Engineer: The target is a type II toxin-antitoxin system VapC family toxin from Bacteroidota.

Target sequence: MYLLDTHTLLWYLEENAQLSPKVKKLIEHRICFVHIASFWEIAIKVSIGKLALTYTIDQMIAQLRKEAITILPISEKAIEVVKTLPLHHRDPFDRLLIAEAITQNYILLSIDIQIDPYPVQRIW

Starting nanobody binder, numbered sequentially like the target: DVQLVESGGGLVQPGGSLRLSCAASGRTFSTKAMGWFRQAPGKEREFVVAIGPDGVKVDAVSLEGRFTISRDNAKNTVYLQINSLRPEDTAVYYCASSKSRFASIPQIPSRYAYWGQGTLVTVSS

The two are predicted to dock like this:
């Protein structure tokens, strides 16, 4: 089972060429998840002017539902993992995604090689 | 395939107004984000405004709200209203259409799959 990071989510929805063809096929054919923290990160970036969207977060969620991509809540076990997670990666949103992937054995769909020191599989 | 044809360009006096139109061919117009860009001689293509399929707009902050985008999905047309025209607004104006109904960072030209040929706006000094 696969977990998209925030960049992978956005690139998938916008049909961006930066999305790996391998990852695109996995999202289209495999059980995939998106975390609620990605929407929180997006909302913050829009609010501070670091990201502009021509659509709403509600529209994004509606599209994911249509594609049977489940949105995960924050798990209590992941919070405990974040507490002791080595500081190879410092972005709080990405650290939570890594912790969820560790606790639930998700494969992270991410371009970010900074994930590789952690006990989680990354595909790109 | 989508074809985009801009119209409404021409010569205008400073302080005037102009309305540009972009007619889209193809059945997917209503599902696309649409944008306007401009390119002055010797300069890079500059983002002006964009509008999503459901009317969510993104403006270039530097243009001070003088540029208003609208869309008419029944006519497959997007419009650019330009008010209080200045000589520095002289440029070729391009209409563009996104690849997907979801377009993030619409300021970036690579977000758009289809481009019109452009229409020239000249503001006389």
């Amino acid at each position: 089972m696969y977990l998209l990071d925030t960049h992978t989510l956005l690139w998938y929805l916008e049909e961006n060429a930066q999305l790996s063809p391998k990852v695109k096929k996995l999202i289209e054919h495999r059980i995939c998840f998106v975390h609620i923290a990605s929407f929180w990160e997006i909302a913050i970036k829009v609010s501070i002017g670091k990201l502009a969207l021509t659509y709403t977060i509600d529209q994004m969620i509606a599209q994911l539902r249509k594609e049977a991509i489940t949105i995960l809540p924050i798990s209590e076990k992941a919070i405990e993992v974040v507490k002791t997670l080595p500081l190879h990666h410092r972005d709080p949103f990405d650290r939570l995604l890594i912790a969820e992937a560790i606790t639930q054995n998700y494969i992270l769909l991410s371009i970010d090689i900074q994930i590789d020191p952690y006990p989680v599989q990354r595909i790109w | 395939d989508v074809q985009l044809v801009e119209s409404g360009g021409g010569l205008v006096q400073p302080g005037g107004s102009l309305r540009l139109s972009c007619a889209a061919s193809g059945r997917t117009f209503s599902t696309k984000a649409m944008g306007w860009f401009r390119q002055a001689p010797g300069k890079e293509r500059e983002f002006v405004v964009a509008i999503g399929p459901d009317g969510v707009k993104v403006d270039a902050v530097s243009l001070e709200g003088r540029f208003t985008i609208s869309r008419d999905n029944a006519k497959n047309t997007v419009y650019l209203q330009i008010n209080s025209l200045r000589p520095e607004d002289t440029a070729v104006y391009y209409c563009a259409s996104s690849k997907s109904r979801f377009a993030s960072i619409p300021q970036i030209p690579s977000r758009y799959a289809y481009w019109g040929q452009g229409t020239l706006v000249t503001v006389s000094s």

Analyst: Every structure and outcome here comes from computational prediction, and none from measurement.

Engineer: Round one makes D54N and V58E in the binder's CDR2. D54 hydrogen-bonds to and rests against target Q59, and V58 touches target A52. Is it correct that the variant outperforms the starting design, our template?

Analyst: No, it is predicted to underperform badly, with no reliable bound structure. Glutamate may be a poor neighbour for alanine's methyl group, but either edit could be responsible.

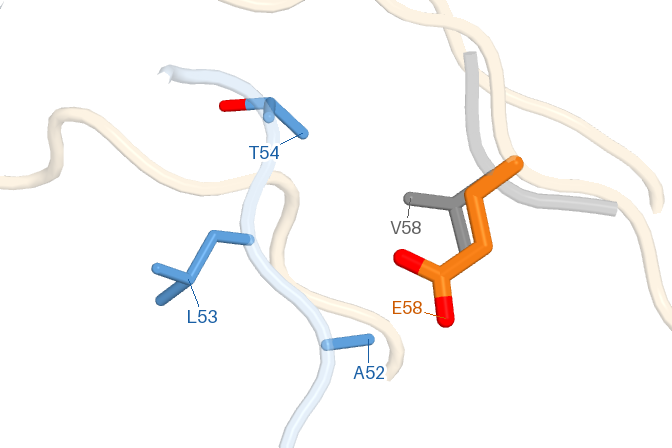
V58E laid onto the template's pose near target A52, L53 and T54, with the old side chain gray, the new one orange and target residues blue. Dashes in these pictures mark polar contacts in a single prediction; the text goes by what most predictions agree on, which may be fewer bonds.

Engineer: Round two makes V56D in CDR2 and F102S in CDR3. V56 contacts target T54, while F102 nestles among target L13, Y55, Q59 and Q63. Would this outcompete the template?

Analyst: No, it is expected to lose heavily, and its placement is uncertain. Serine cannot cover what the ring covers, and aspartate puts charge into a nonpolar contact, so both may hurt.

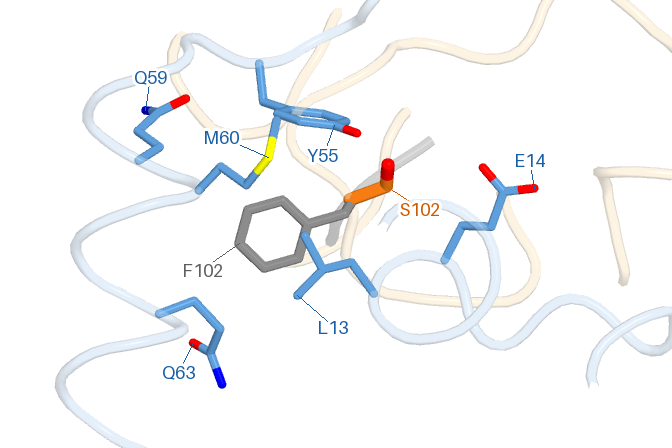
F102S laid onto the template's pose among target L13, Y55, Q59 and Q63.

Engineer: Round three pairs F102A with R111K, also in CDR3. F102 has those same four partners, and R111 forms a salt bridge with target E14. Will the binder engage more strongly?

Analyst: No, far less strongly in the prediction, with no dependable pose. Lysine keeps the positive charge whereas alanine discards the ring, so F102A is the likelier cause.

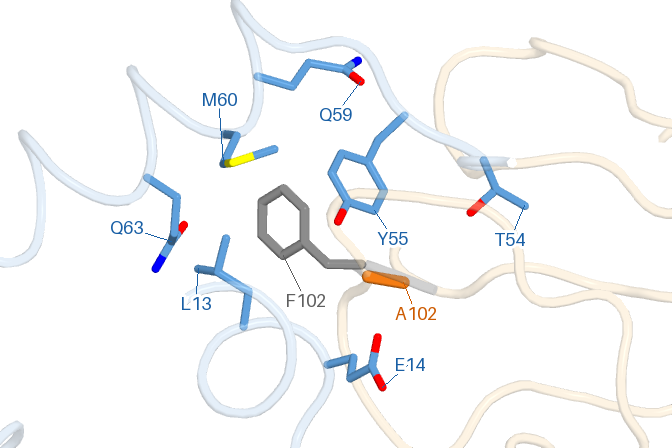
F102A laid onto the template's pose among target L13, Y55, Q59 and Q63.

Engineer: Round four makes V58L and I105K. V58 touches target A52. I105, in CDR3, lies against target L51 and shares a backbone hydrogen bond with A52. Is binding lower or higher?

Analyst: Predicted binding is much lower, and the complex is poorly defined. Leucine might crowd its site, or lysine might be unwelcome near target K50. This pair cannot separate those possibilities.

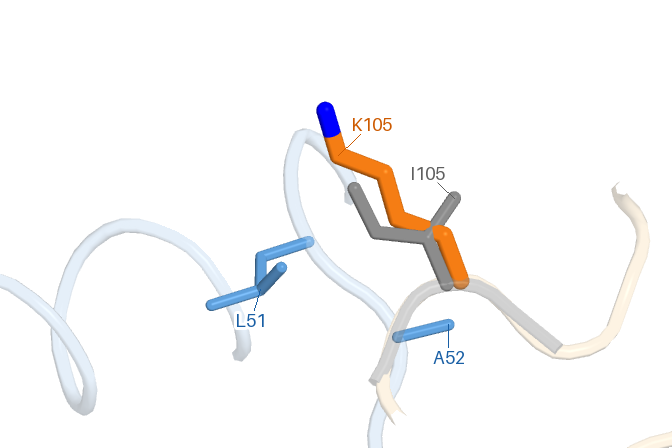
I105K beside target L51 and A52.

Engineer: Round five makes A33V and I105Y. A33, in CDR1, touches target T54, and I105 meets target L51 and A52. Is it fair to say this outperforms the template?

Analyst: Yes, it is predicted to, and it becomes the template. V33 still touches T54, while Y105 keeps the old contacts and adds a hydrogen bond to the backbone of target K50. Binder F102 gains contact with target E14, and binder R111 loses its salt bridge. Fuller packing at 33 or the new bond could explain the gain.

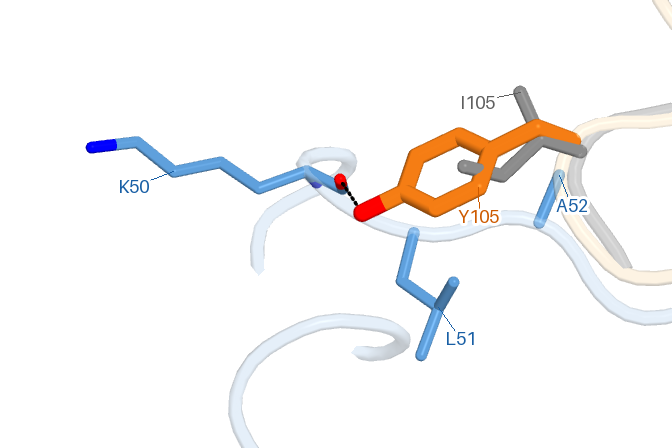
I105Y beside target K50, L51 and A52.

Engineer: Round six combines F102Y with the reversal Y105I. F102 contacts target L13, E14, Y55, Q59 and Q63, and Y105 bonds to the target's K50 backbone. Would this outcompete the template?

Analyst: No, it would plausibly lose, going by the prediction. Y102 hydrogen-bonds to Q63 but leaves E14 and Q59, and I105 cannot make the K50 bond. Binder R111 regains its salt bridge, which apparently does not offset those losses.

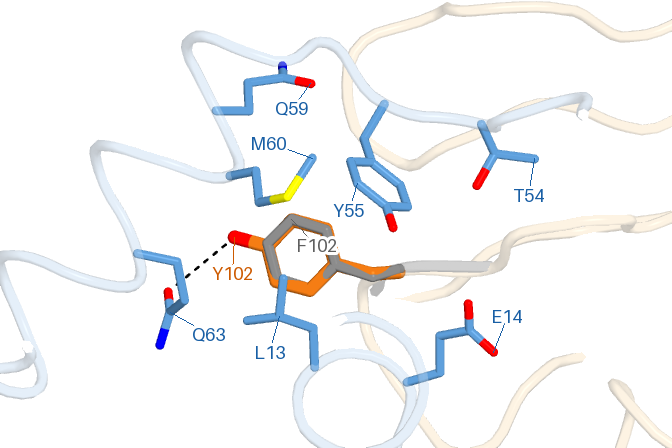
F102Y among target L13, E14, Y55, Q59 and Q63.

Engineer: Round seven makes V33I, again with Y105I. V33 rests on target T54, and Y105 contacts target K50, L51 and A52. Will the binder engage more strongly?

Analyst: No, modelled binding is far weaker, without a trustworthy pose. I105 allows a defined complex in other designs, which suggests that isoleucine is too bulky at 33, on top of the lost K50 bond.

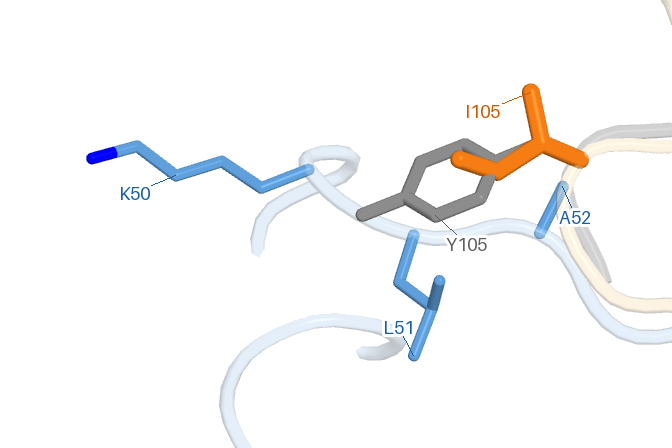
Y105I beside target K50, L51 and A52.

Engineer: Round eight makes V56Y and S104H. V56 now touches target T54 and Y55. S104, in CDR3, hydrogen-bonds to target E14 through both side chain and backbone. Does binding go down or up?

Analyst: It is predicted to drop steeply, and the binder finds no convincing position. Both edits put rings where compact residues sit against the target, so crowding at either is plausible.

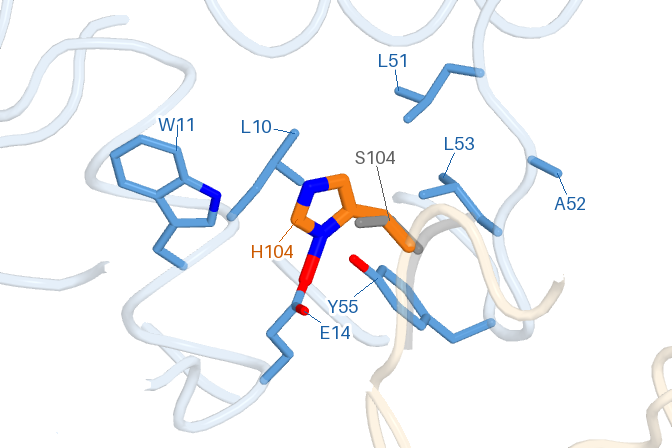
S104H near target L10, W11, E14, L51 and Y55.

Engineer: Round nine makes V56T and S100E. V56 touches target T54 and Y55. S100, in CDR3, bonds to the backbone of target L13 and lies against E14 and E15. Does the variant outperform the template?

Analyst: No, it falls far short in the prediction, with an unresolved pose. Glutamate beside two target glutamates probably brings repulsion. Threonine keeps valine's shape, but its polarity could also cost something.

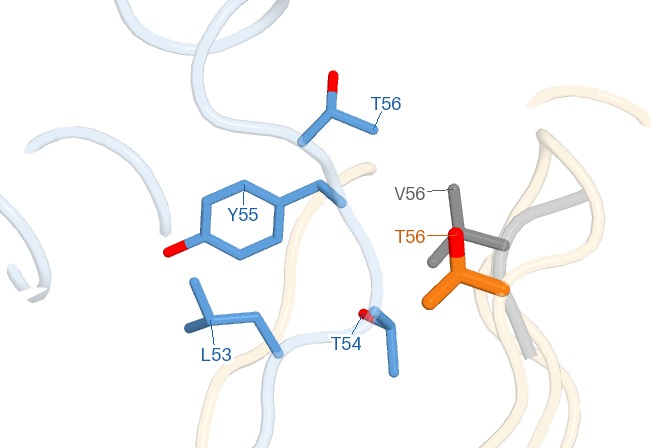
V56T near target T54, Y55 and T56.

Engineer: Round ten makes A103L and Y105E in CDR3. A103 uses its backbone to hydrogen-bond with target T54, and Y105 contacts target K50, L51 and A52. Would this outcompete the template?

Analyst: Yes, it is expected to, and both edits carry forward. L103 preserves the T54 bonds. E105 gives up the K50 bond, keeps the other contacts and adds a hydrogen bond to the A52 backbone. That bond may help, as may negative charge near K50, but leucine's share is unknown.

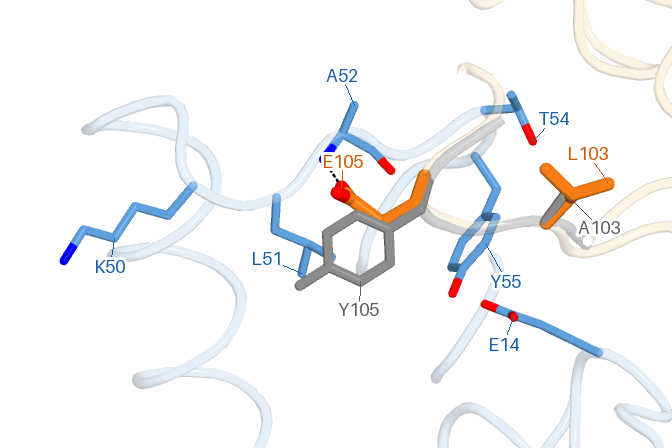
A103L and Y105E near target K50, L51, A52 and T54.

Engineer: Round eleven makes V33H and K99R. V33 rests on target T54, while K99, in CDR3, only grazes target E15. Will the binder engage more strongly?

Analyst: No, much less strongly, as modelled. R99 remains marginal. H33 hydrogen-bonds to T54 and touches it and target Y55, and binder V58 reaches T54 too. However, binder L103 loses its backbone pairing with T54, D54 its packing on target Q59, and V56 its contact with Y55. The larger residue at 33 probably displaces its neighbours.

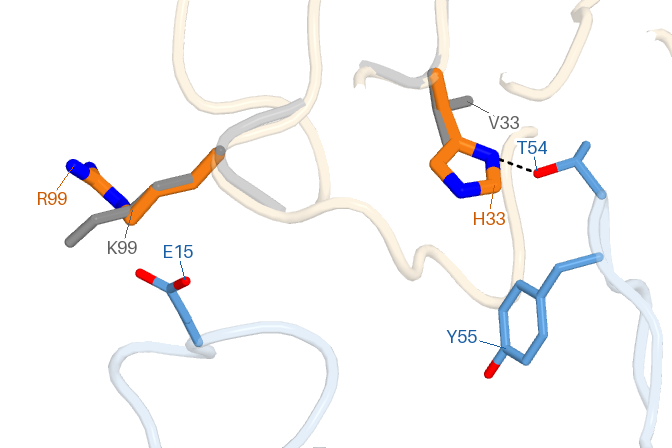
V33H and K99R near target E15, T54 and Y55.

Engineer: Round twelve makes S100E and S104G. S100 contacts target L13, E14 and E15, and S104 bonds twice to E14. Is binding lower or higher?

Analyst: Lower, by prediction. E100 loses the L13 bond and E14 contact and brings its charge close to E15, while G104 keeps only the backbone bond to E14. Repulsion and the missing serine hydroxyls could both contribute.

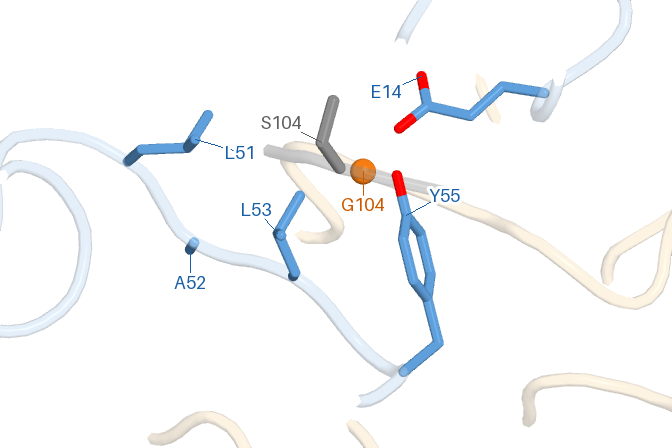
S104G near target E14, L51, A52 and Y55.

Engineer: Round thirteen makes D54S and F102W. D54 bonds to and rests against target Q59, and F102 contacts target L13, E14, Y55, Q59 and Q63. Is it correct that this outperforms the template?

Analyst: No, predicted performance is on par, so the template stays. S54 keeps the hydrogen bond without the packing, and W102 adds target M60 to the ring's partners. Binder S100 loses its L13 bond and its contact with target E15. Gains and losses may cancel.

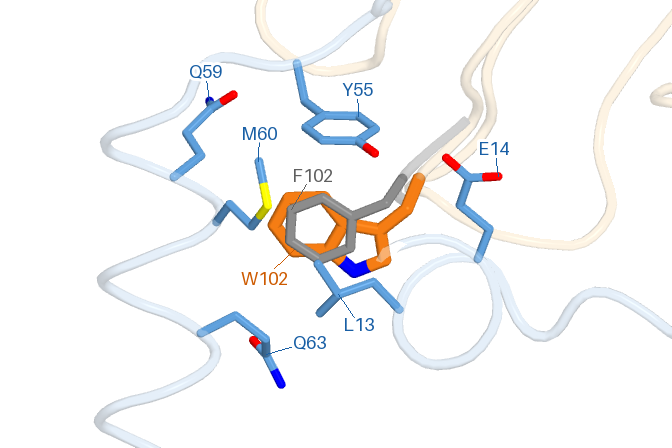
F102W among target L13, E14, Y55, Q59, M60 and Q63.

Engineer: Round fourteen makes G52I and S100K. G52, in CDR2, just brushes target T54. S100 bonds to target L13 and touches E14 and E15. Would this outcompete the template?

Analyst: No, it is expected to lose by a wide margin. K100 gains a salt bridge with E15 but drops the L13 bond. I52 presses on T54 and binder E105 on target A52, yet binder D54 leaves target Q59 and V56 leaves T54. Added bulk at 52 may push CDR2 away.

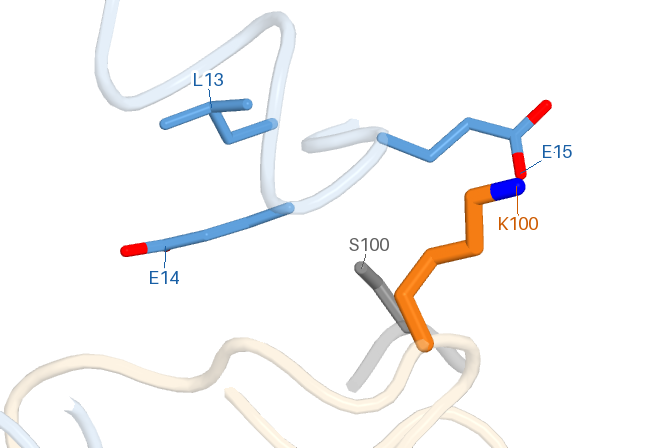
S100K beside target L13, E14 and E15.

Engineer: Round fifteen makes L103R and S104Y. L103's backbone bonds to target T54, and S104 bonds to target E14. Will the binder engage more strongly?

Analyst: No, predicted binding is far weaker, with no settled pose. As with histidine earlier, a ring may not fit at 104, although arginine at 103 could share the blame.

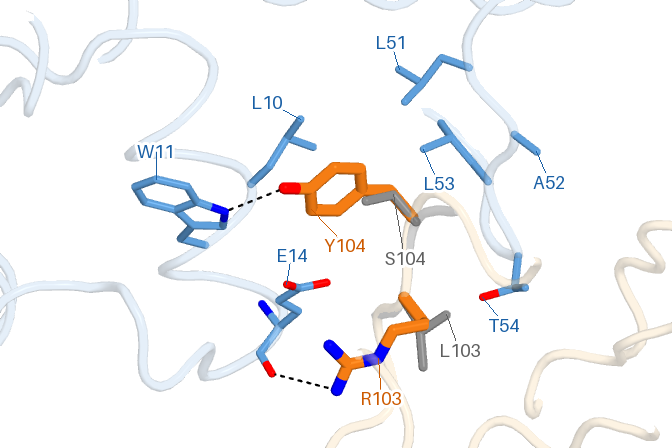
S104Y and L103R near target L10, W11, E14, L51 and T54.

Engineer: Round sixteen makes V56Y and F102N. V56 touches target T54 and Y55, and F102 spans target L13, E14, Y55, Q59 and Q63. Is binding lower or higher?

Analyst: Much lower in the prediction, and the binder cannot be placed reliably. Every variant lacking a ring at 102 fares this way, suggesting that its broad surface matters, though V56Y also appears in an earlier heavy loss.

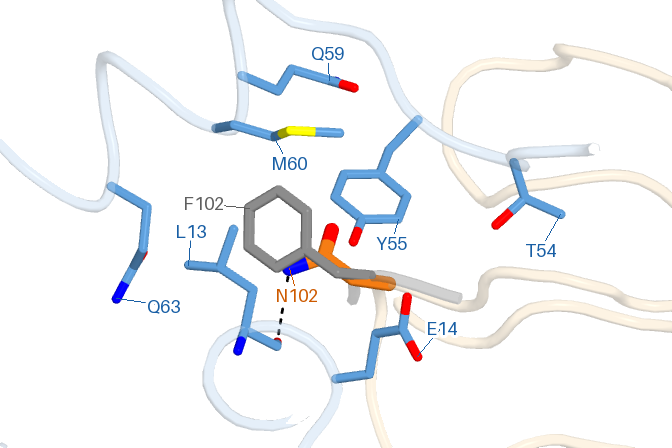
F102N among target L13, Y55, Q59 and Q63.

Engineer: Round seventeen makes E105Q and Y112W in CDR3. E105 lies against target L51 and bonds to the backbone of target A52, while Y112 has no lasting target contact. Does this outperform the template?

Analyst: Yes, it is predicted to, and both edits are kept. Q105 retains those contacts and also bonds to the backbone of target K50, while binder V58 gains contact with target T54. Unlike charged glutamate, an amide can donate hydrogen bonds to backbone carbonyls, which may explain the gain. W112 stays clear of the target, so contacts reveal no role for it.

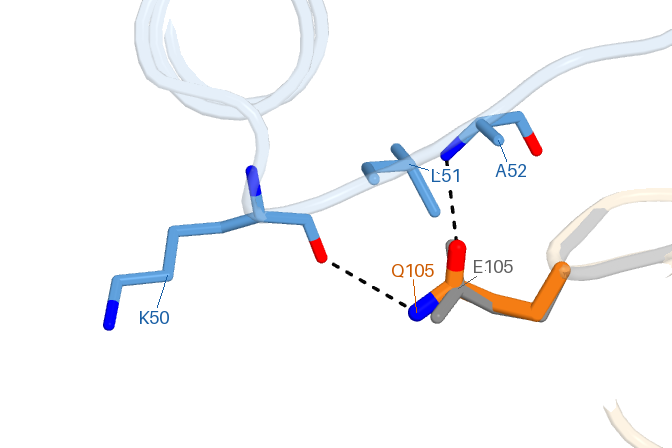
E105Q beside target K50, L51 and A52.

Engineer: Which design is best overall?

Analyst: That one, carrying A33V, A103L, I105Q and Y112W. It is predicted to bind far better than the start, with a confidently modelled interface.

Its sequence: DVQLVESGGGLVQPGGSLRLSCAASGRTFSTKVMGWFRQAPGKEREFVVAIGPDGVKVDAVSLEGRFTISRDNAKNTVYLQINSLRPEDTAVYYCASSKSRFLSQPQIPSRWAYWGQGTLVTVSS

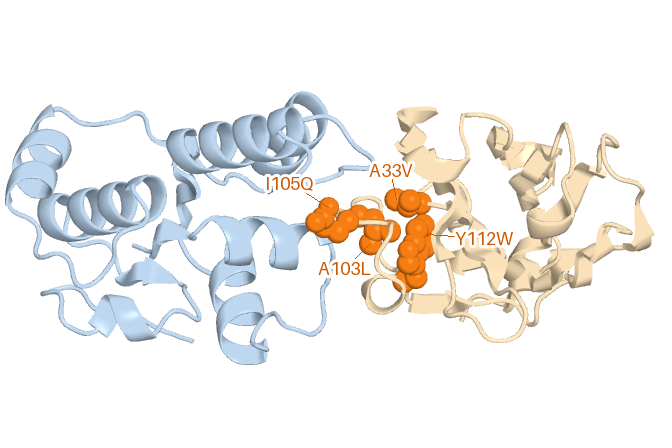
The final complex, with the target pale blue, the binder pale orange and side chains that differ from the start as orange spheres.

Engineer: What does this target want from a binder?

Analyst: The predictions favor a CDR3 that pairs backbone to backbone with the target's loop, binder 103 with target T54 and binder 105 with target A52. Leucine is accepted at 103. At 105 they favor a side chain that lies against target L51 and hydrogen-bonds to the nearby backbone, with glutamine in the best design. Binder 102 needs an aromatic ring against target L13, Y55, Q59 and Q63: phenylalanine, or possibly tryptophan. Small serines at binder 100 and 104 suit target L13 and E14.

Around target T54, they favor compact binder residues: valines at 33, 56 and 58, glycine at 52 and proline at 106. Binder 54 supplies a hydrogen bond to target Q59.

They disfavor extra bulk at binder 33, 52, 56 and 104, either charge at 100, and small residues at 102, although these lessons all come from paired edits. A new salt bridge or hydrogen bond seems to be worth little if it displaces the contacts around it.